The target was a TraR/DksA C4-type zinc finger protein from Shewanella. Its site was a mostly helical surface, with acidic side chains scattered around a hydrophobic patch, and the binder was an antibody Fv.

The target sequence: MKTDNIVDKLSKIEIDLKTQAQRFLPHNMAHLNLQTHTISQSIQLMTETLGKKHPITLQLIQLDAAWCQLEMGLYGLCSDCEIQINHQVLEQFPLKQRCSSCEEKHLHLAHKRKLSHC

The starting Fv: VH: QVQLQQSGPGLVKPSQTLSLTCGISGDSITSSLIAWNWLRQSPSRGLEWLGRTYYVGSWRNDYAVSMKSRITINPDTSRNQFSLQLNSVTPEDTAVYYCARMKTLEDGDTVGKIDVWGRGTLVTVSS VL: QSVLTQPPSASGTPGQRVTISCSGSSSNIGTGVVNWYQQVPGKPPKLLIYYHIRKASGVSDRFSGSKSGTSASLAISGLQSEDEADYYCEAPDSNTNEAVFGGGTKLTVL

Predicted complex (target, then binder):
């Protein structure tokens, strides 16, 4: 997968997620345009309005991690074991952070580790 | 905080060689995912990218096609700096010259962003 | 000689939204990333937007970018007098391996 194709995919996902998040803003915030916000600002706002475990909040967190991985030259590597995630899987699920094996381990432990700095 | 310190003469006579140096603080000239660029800006031509040097196990250079015959960019790892030499200058080479750091997405990639700029050096080519 | 085409000027009044277009080709914007730089008179350019839509550190929420096909756009909402500057788009060219720039747009705040 070419680097510029990943940027285009992540950008499209960001626009779509912010559009979805916009629909959950309370009436007194309906004038805000999340498209002008950073992902970090959007995560903070969604955490305060919908909660950290809400599906939109979680997807924005995954998107932020994917951008961070891309800028660090680590996109496509499993965040836990650094094995290359299958290219066809990333084509279908561009925000995937873990290989199958590490994803199974993570679900078993029930806790998430913080991602590296971005 | 990464900073770029430019130095070199501001006046060059036609047919001579323009020579500028860019010192790097807060980063290493051999850092991965980094390319070190020279650009220039003039009222008639706007912003022009001139070339870059970067380390990927060995030193690589990319030069603008229009400049290839006259340009050399050299890294100096011992001084943590890189230079620009532009041969056979004419008054059309009069511009503000910038050194800049480009952060790339992969080592050796041309895809990236220019996230740190030097202050610029006005170089006038005149007799 | 700019490879990417921008309008030479743009204007707006305080509080309004202004857009600045950048037109390229399949070898640059069509396949590559698009970055935007702000240049206040007398200063070097400063990274404003990178990778089409991402804001550089410290950049106001009022700035946003987009890309479609071989074109990109910079939008500035809630226009302020401090936004008066020159704006440049930039993309890599896959044929020449060069960073190619637009001719710049001088934004005036009326």
């Amino acid at each position: 997968m070419k680097t510029d194709n990943i940027v285009d995919k992540l950008s499209k996902i960001e626009i779509d997620l912010k559009t979805q998040a916009q629909r959950f803003l309370p009436h007194n915030m309906a004038h805000l345009n999340l498209q002008t916000h950073t992902i970090s600002q959007s995560i903070q706002l969604m955490t305060e309005t919908l909660g950290k475990k809400h599906p939109i909040t979680l997807q924005l967190i995954q998107l932020d991690a994917a951008w961070c991985q891309l800028e660090m030259g680590l996109y496509g590597l499993c965040s836990d074991c650094e094995i290359q995630i299958n290219h066809q899987v990333l084509e279908q699920f561009p925000l995937k952070q873990r290989c199958s094996s590490c994803e199974e381990k993570h679900l078993h432990l029930a806790h998430k580790r913080k991602l590296s700095h971005c | 905080q990464v900073q770029l310190q430019q130095s070199g003469p501001g006046l060059v006579k036609p047919s001579q060689t323009l020579s500028l140096t860019c010192g790097i603080s807060g980063d290493s000239i051999t850092s991965s995912l980094i390319a070190w660029n020279w650009l220039r800006q003039s009222p008639s031509r706007g912003l022009e990218w001139l070339g870059r040097t970067y380390y990927v196990g060995s030193w690589r250079n990319d030069y603008a096609v229009s400049m290839k015959s006259r340009i050399t960019i050299n890294p100096d790892t011992s001084r943590n700096q890189f230079s620009l030499q532009l041969n056979s200058v004419t008054p059309e080479d009069t511009a503000v010259y910038y050194c800049a750091r480009m952060k790339t997405l992969e080592d050796g990639d041309t895809v990236g962003k220019i996230d740190v700029w030097g202050r610029g050096t006005l170089v006038t080519v005149s007799s | 000689q700019s490879v990417l085409t921008q309008p030479p000027s743009a204007s707006g009044t305080p509080g309004q939204r202004v857009t600045i277009s950048c037109s390229g080709s399949s070898s640059n914007i069509g396949t590559g990333v698009v970055n935007w730089y702000q240049q206040v008179p007398g200063k070097p350019p400063k990274l404003l937007i990178y990778y089409h839509i991402r804001k550089a550190s410290g950049v106001s929420d009022r700035f946003s970018g987009s890309k479609s096909g071989t074109s990109a756009s910079l939008a500035i909402s809630g226009l302020q007098s401090e936004d008066e500057a020159d704006y440049y788009c930039e993309a890599p060219d896959s044929n020449t391996n060069e960073a190619v720039f637009g001719g710049g747009t001088k934004l005036t705040v009326l």

Numbering runs sequentially along each chain. Binder residues carry VH or VL, and all others are the target's. Both structures and binding effects were computed, not measured, and may be mistaken.

At the start, target Glu71 met VH Lys113, VL Tyr50 and VL Arg54. VL CDR2 lay across Val7, Asp8 and Trp67, while VH CDR3 reached Thr3 and Leu70. Each step was made on the best design so far, the parent.

Step one combined VH Lys103Val, VH Glu106Tyr and VL Tyr50Leu, and the predicted outcome was a large loss of affinity. In the parent, VH Lys103 grazed Glu71, VH Glu106 hydrogen-bonded to Thr3, and VL Tyr50 to Glu71. The variant could not be placed reliably, so the cause stayed open.

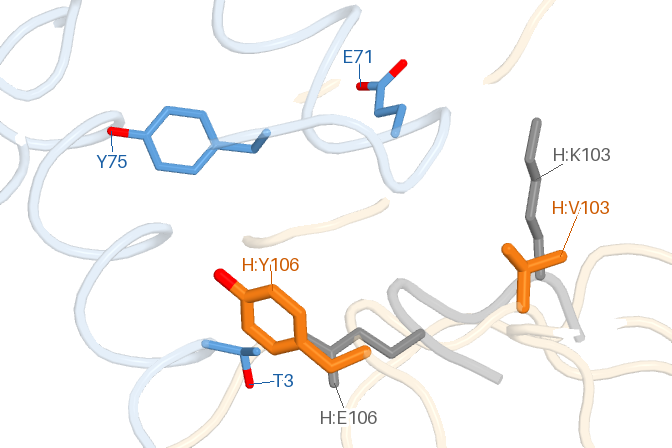
VH Glu106Tyr and VH Lys103Val near Thr3, Glu71 and Tyr75, with old side chains gray, new ones orange and target residues blue. Dashes in these pictures mark polar contacts in a single prediction; the discussion ignores those that don't recur across predictions.

When VH Lys113Thr and VL Arg54Met were introduced, what we saw was much looser predicted binding. Both original side chains had formed salt bridges with Glu71. The new arrangement was uncertain, but neutral replacements probably left that carboxylate short of partners.

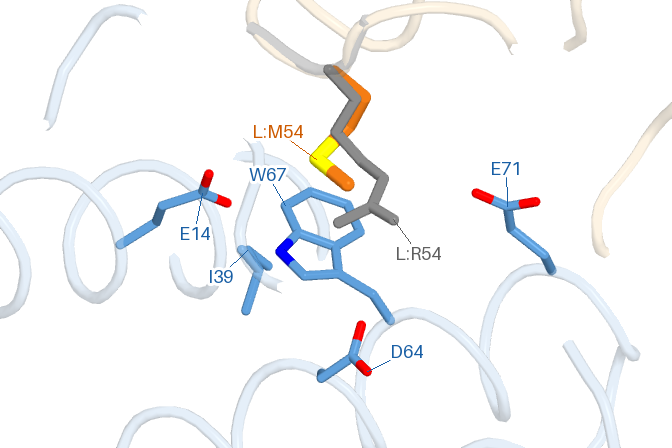
VL Arg54Met, overlaid on the parent's pose near Trp67 and Glu71.

With VH Glu106Lys and VL Tyr50Ser applied, computed binding went up sharply, and this became the parent. VH Lys106 only brushed Thr3, and the small framework serine let go of Glu71, against which VH Leu105 now packed. VL Asp61 lost its hydrogen bond to Gln41. Removing the ring may have relieved crowding, and reversing the charge may have suited an acidic surface.

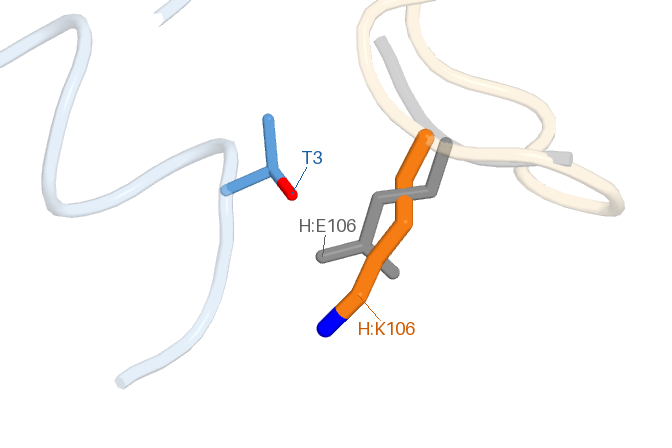
VH Glu106Lys beside Thr3.

Following VL Tyr51Leu and VL Arg54Asn, modelled affinity decreased steeply relative to that parent. Both old residues had rested on Trp67 and engaged Glu71, the tyrosine by packing and the arginine by charge. No dependable pose emerged, though the shorter replacements plausibly could not span that pair.

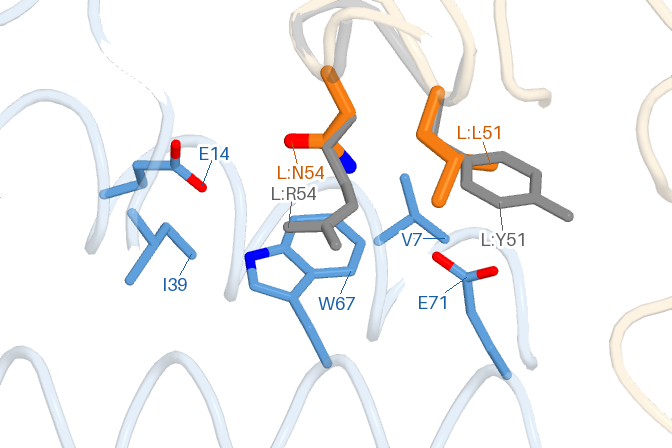
VL Tyr51Leu and VL Arg54Asn, overlaid on the parent's pose near Val7, Trp67 and Glu71.

For VL Gly32Arg with VL Glu98Asp, predicted affinity improved, and both were carried forward. Where glycine had hardly reached Asp4, the CDR1 arginine packed against it and formed a salt bridge. The backbone of VL Val33 also bonded to Asp4, and VL Asp61 regained Gln41. VL position 98 made no lasting contact either way, so the arginine was the likelier contributor.

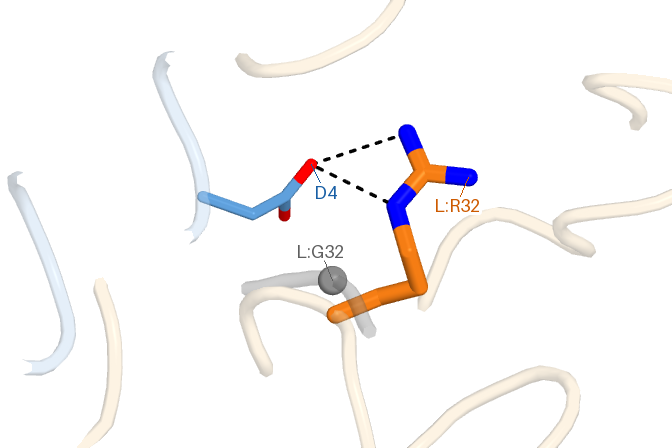
VL Gly32Arg beside Asp4.

Step six paired VH Asp109Leu with VL Tyr51Arg, and the prediction was a large loss. Leucine could not supply the aspartate's hydrogen bond to Thr3, and a flexible cation replaced the ring lying on Trp67 and Glu71. Without a trustworthy pose, neither could be singled out.

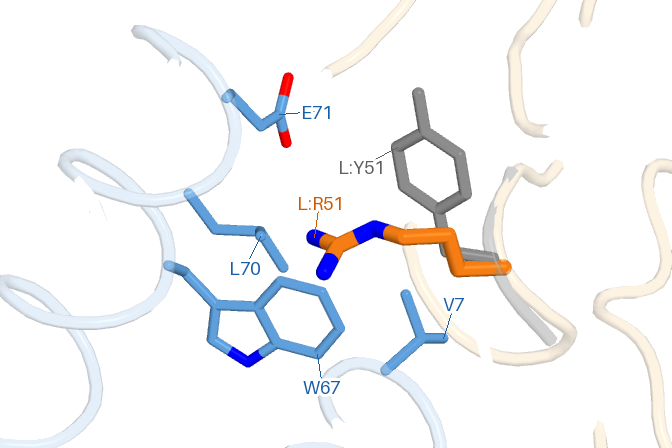
VL Tyr51Arg, overlaid on the parent's pose near Trp67, Leu70 and Glu71.

Introducing VH Leu105Ile and VH Val111Asp gave far looser computed binding. The isoleucine kept Thr3 and Leu70 but lost Glu71. The aspartate, replacing a valine that lay against Thr3, put negative charge beside Asp4. Repulsion there may explain why VL Arg32 and the VL Val33 backbone both released Asp4.

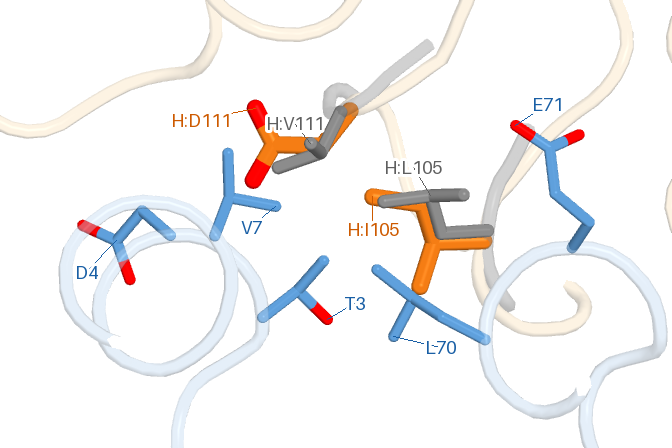
VH Leu105Ile and VH Val111Asp among Thr3, Asp4, Leu70 and Glu71.

When VH Leu105Phe and VL Tyr51Pro were applied, predicted binding went down heavily. Phenylalanine kept the leucine's partners, but proline touched Val7 in place of Trp67 and Glu71. The Fv shifted, with VL His52 losing Val7 and Asp8, and VL Ile53 losing Ser11. That suggested the proline had disturbed VL CDR2.

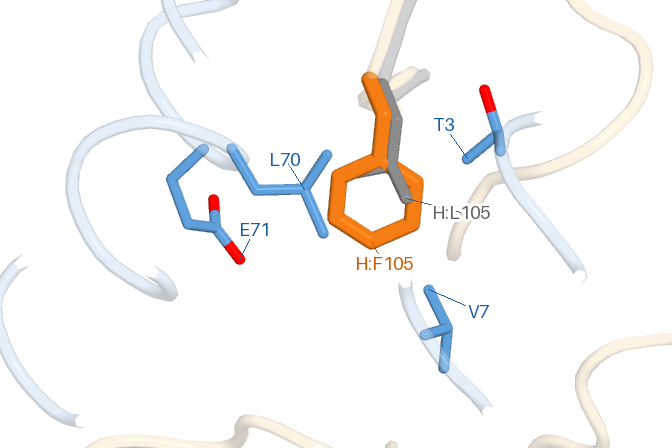
VH Leu105Phe among Thr3, Val7, Leu70 and Glu71.

After VL Arg32Gly and VL Lys55Arg, expected affinity decreased. The new arginine preserved the lysine's hydrogen bond to the Thr36 backbone. Glycine, however, gave up the Asp4 salt bridge, and the bonds from VL Val33 to Asp4 and VL Asp61 to Gln41 disappeared, mirroring step five.

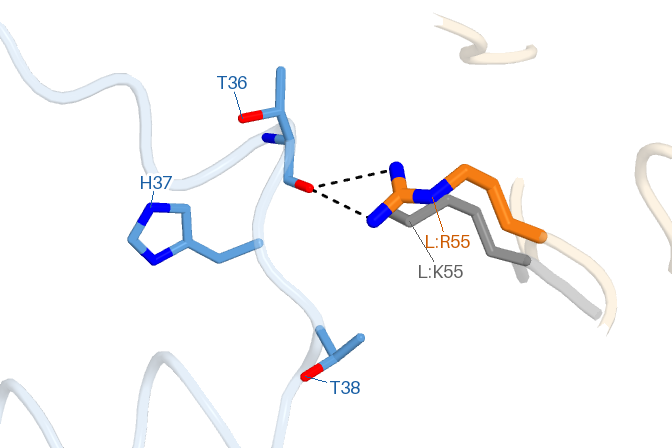
VL Lys55Arg beside Thr36, His37 and Thr38.

For VL Arg32Gly with VL Ser50Tyr, predicted affinity was greatly diminished. The same Asp4 contacts were lost, while the tyrosine recovered its hydrogen bond to Glu71. Since the fall exceeded the previous one, the ring may have cost more than its bond repaid.

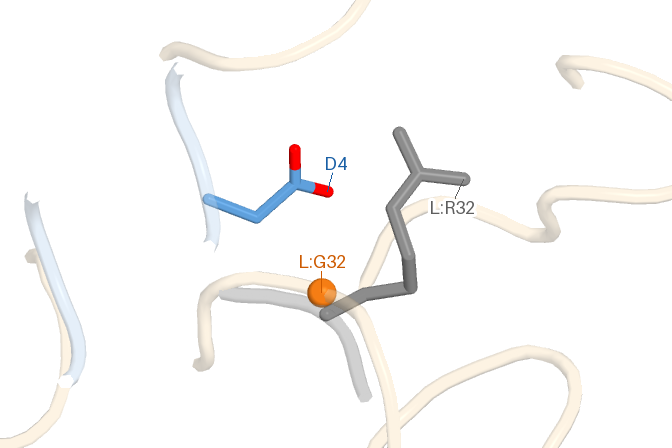
VL Arg32Gly beside Asp4.

Step eleven brought VL Arg32Lys and VL Ile53Pro, with a large predicted loss of affinity. Lysine kept the Asp4 salt bridge, and proline still sat against Ser11 and Glu14. The VL Val33 backbone lost Asp4, but the contacts hardly explained so large a drop.

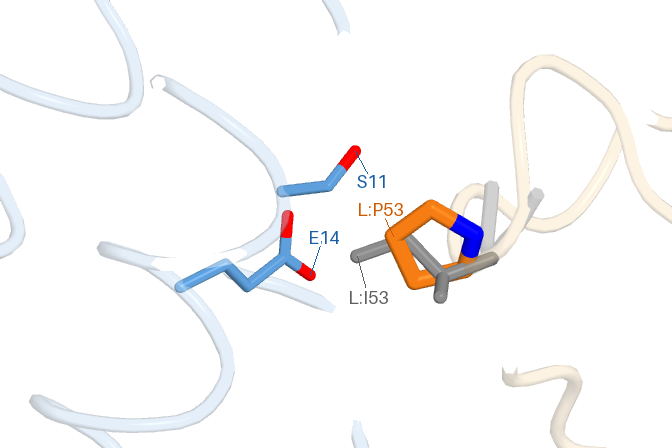
VL Ile53Pro beside Ser11 and Glu14.

When VH Asp109Glu, VH Lys113His and VL Ser50Arg went in, we saw tighter modelled binding, and this became the parent. The glutamate kept the hydrogen bond to Thr3. The histidine surrendered the salt bridge to Glu71, but VL Arg50 formed its own and packed there, reaching where serine had not. VH Val111 also gained Asp4. Glu71 was perhaps better served from the VL framework, though no substitution was tested alone.

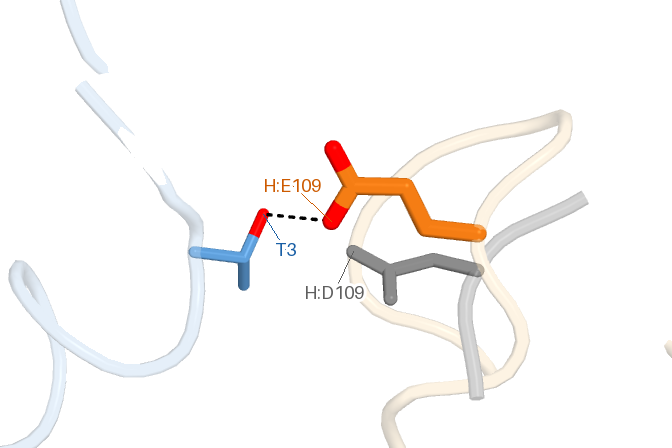
VH Asp109Glu beside Thr3.

With VH Lys106Phe, VL Arg32Leu and VL Tyr51Gly applied, computed binding fell sharply, and the placement was unreliable. The lysine had only skimmed Thr3, so the likelier costs were the charge facing Asp4 and the ring covering Trp67 and Glu71.

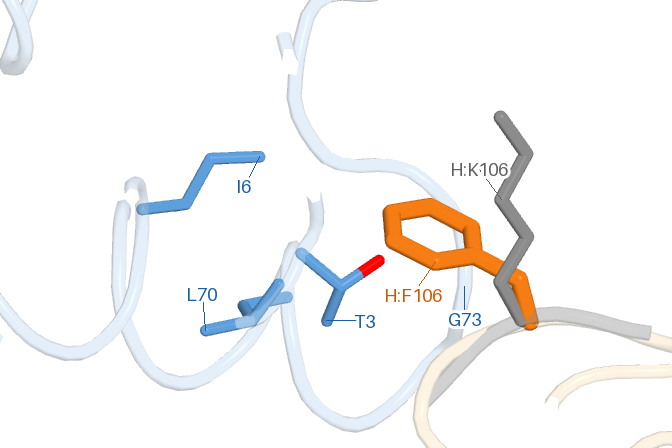
VH Lys106Phe, overlaid on the parent's pose near Thr3, Ile6 and Leu70.

Following VH Val111Thr, VL Arg54Ala and VL Lys55Leu, predicted affinity decreased. Threonine traded packing against Thr3 for a hydrogen bond to Asp4, and VH Lys106 settled on Thr3. But alanine abandoned Trp67 and Glu71, the new leucine released Thr36, and VH Leu33 left Met72. Those losses apparently outweighed the gains.

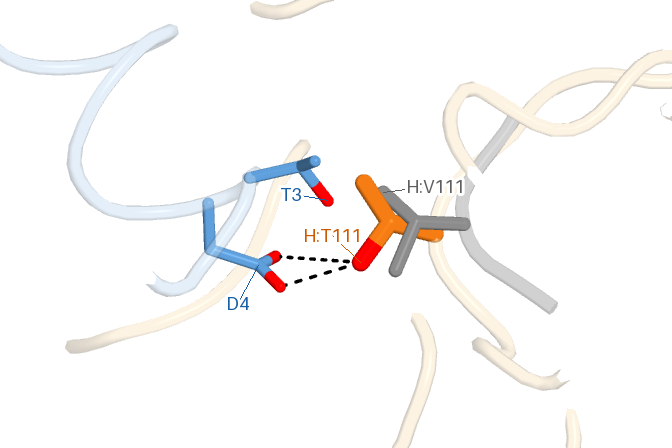
VH Val111Thr beside Thr3 and Asp4.

For VH Glu109Ser with VL Arg50Asn, expected affinity was much diminished. Both replacements seemed too short, losing the Thr3 hydrogen bond and the Glu71 salt bridge respectively. VL Tyr51 exchanged Glu71 for Val7, and VH Val111 left Asp4. A new salt bridge from VL Arg54 to Glu14 did not appear to compensate.

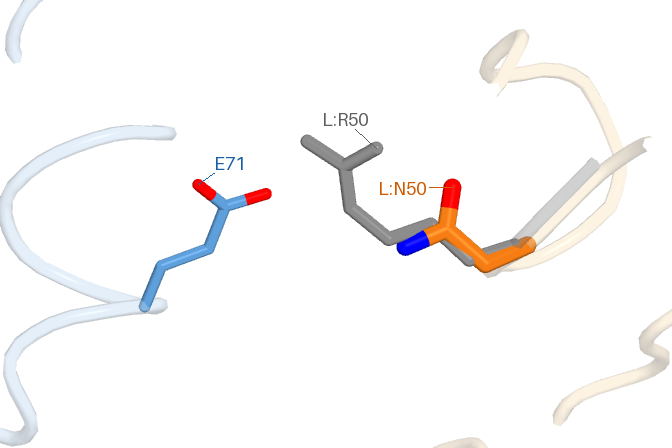
VL Arg50Asn beside Glu71.

Step sixteen joined VL Arg50Glu to VL Tyr51Ile, and the predicted outcome was a large loss. A negative charge now faced Glu71 where a salt bridge had been, which was probably repulsive. The isoleucine reached Val7 and Trp67 but missed Glu71, and VL Val33 stopped packing against Asp4.

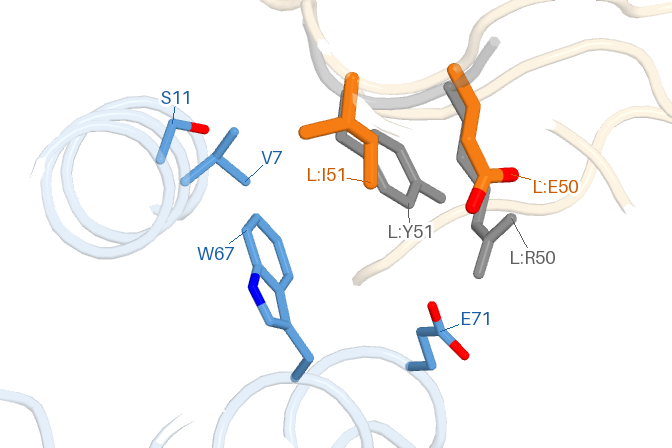
VL Tyr51Ile and VL Arg50Glu among Val7, Trp67 and Glu71.

Introducing VL Arg32Gly, VL Arg50Tyr and VL Lys55His gave much looser computed binding. Asp4 lost its contacts with VL Val33 as well as its salt bridge. Tyrosine offered Glu71 packing and a hydrogen bond but no countercharge, and histidine leaned on Thr38 instead of bonding to Thr36. Removing cations from both acids was the probable cost.

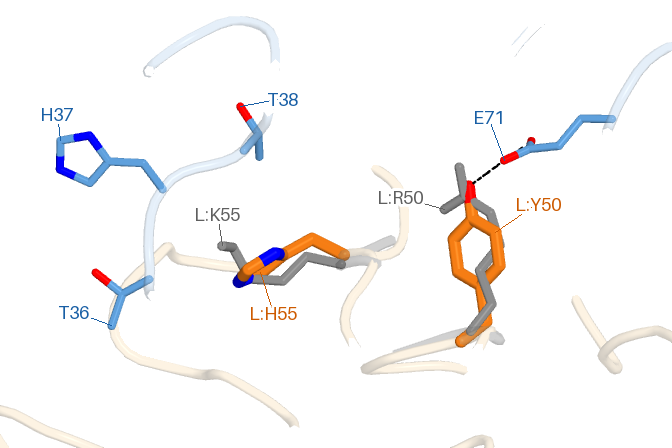
VL Lys55His and VL Arg50Tyr with Thr36, Thr38 and Glu71.

The best design overall was therefore the one from step twelve: VH: QVQLQQSGPGLVKPSQTLSLTCGISGDSITSSLIAWNWLRQSPSRGLEWLGRTYYVGSWRNDYAVSMKSRITINPDTSRNQFSLQLNSVTPEDTAVYYCARMKTLKDGETVGHIDVWGRGTLVTVSS VL: QSVLTQPPSASGTPGQRVTISCSGSSSNIGTRVVNWYQQVPGKPPKLLIRYHIRKASGVSDRFSGSKSGTSASLAISGLQSEDEADYYCEAPDSNTNDAVFGGGTKLTVL

It carried VH Glu106Lys, VH Asp109Glu, VH Lys113His, VL Gly32Arg, VL Tyr50Arg and VL Glu98Asp. It was predicted to bind far better than the start, with a confidently modelled interface.

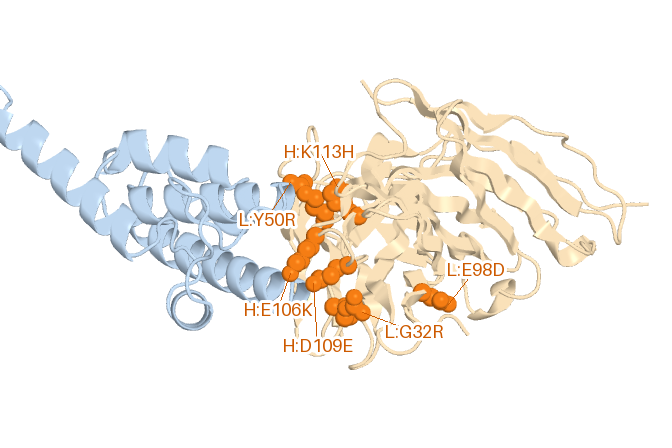
The whole final complex, with the target pale blue, the binder pale orange and side chains differing from the start as orange spheres.

So what did this target want? Substitutions always came in groups, so these preferences were inferred. The predictions favored long cations at its acids: arginine at VL 50 and VL 54 for Glu71, and at VL 32 for Asp4, supported by the VL Val33 backbone. They favored an aromatic tyrosine at VL 51 over Trp67, and aliphatic packing from VH Leu105, VH Val111 and VL Ile53. Around that core they retained polar partners, with an acid at VH 109 for Thr3, VL His52 and VL Lys67 for Asp8, and a hydrogen-bond donor at VL 55 for Thr36. They disfavored designs that put carboxylates against Asp4 or Glu71, proline in VL CDR2 or tyrosine back at VL 50, or that replaced those arginines with neutral side chains.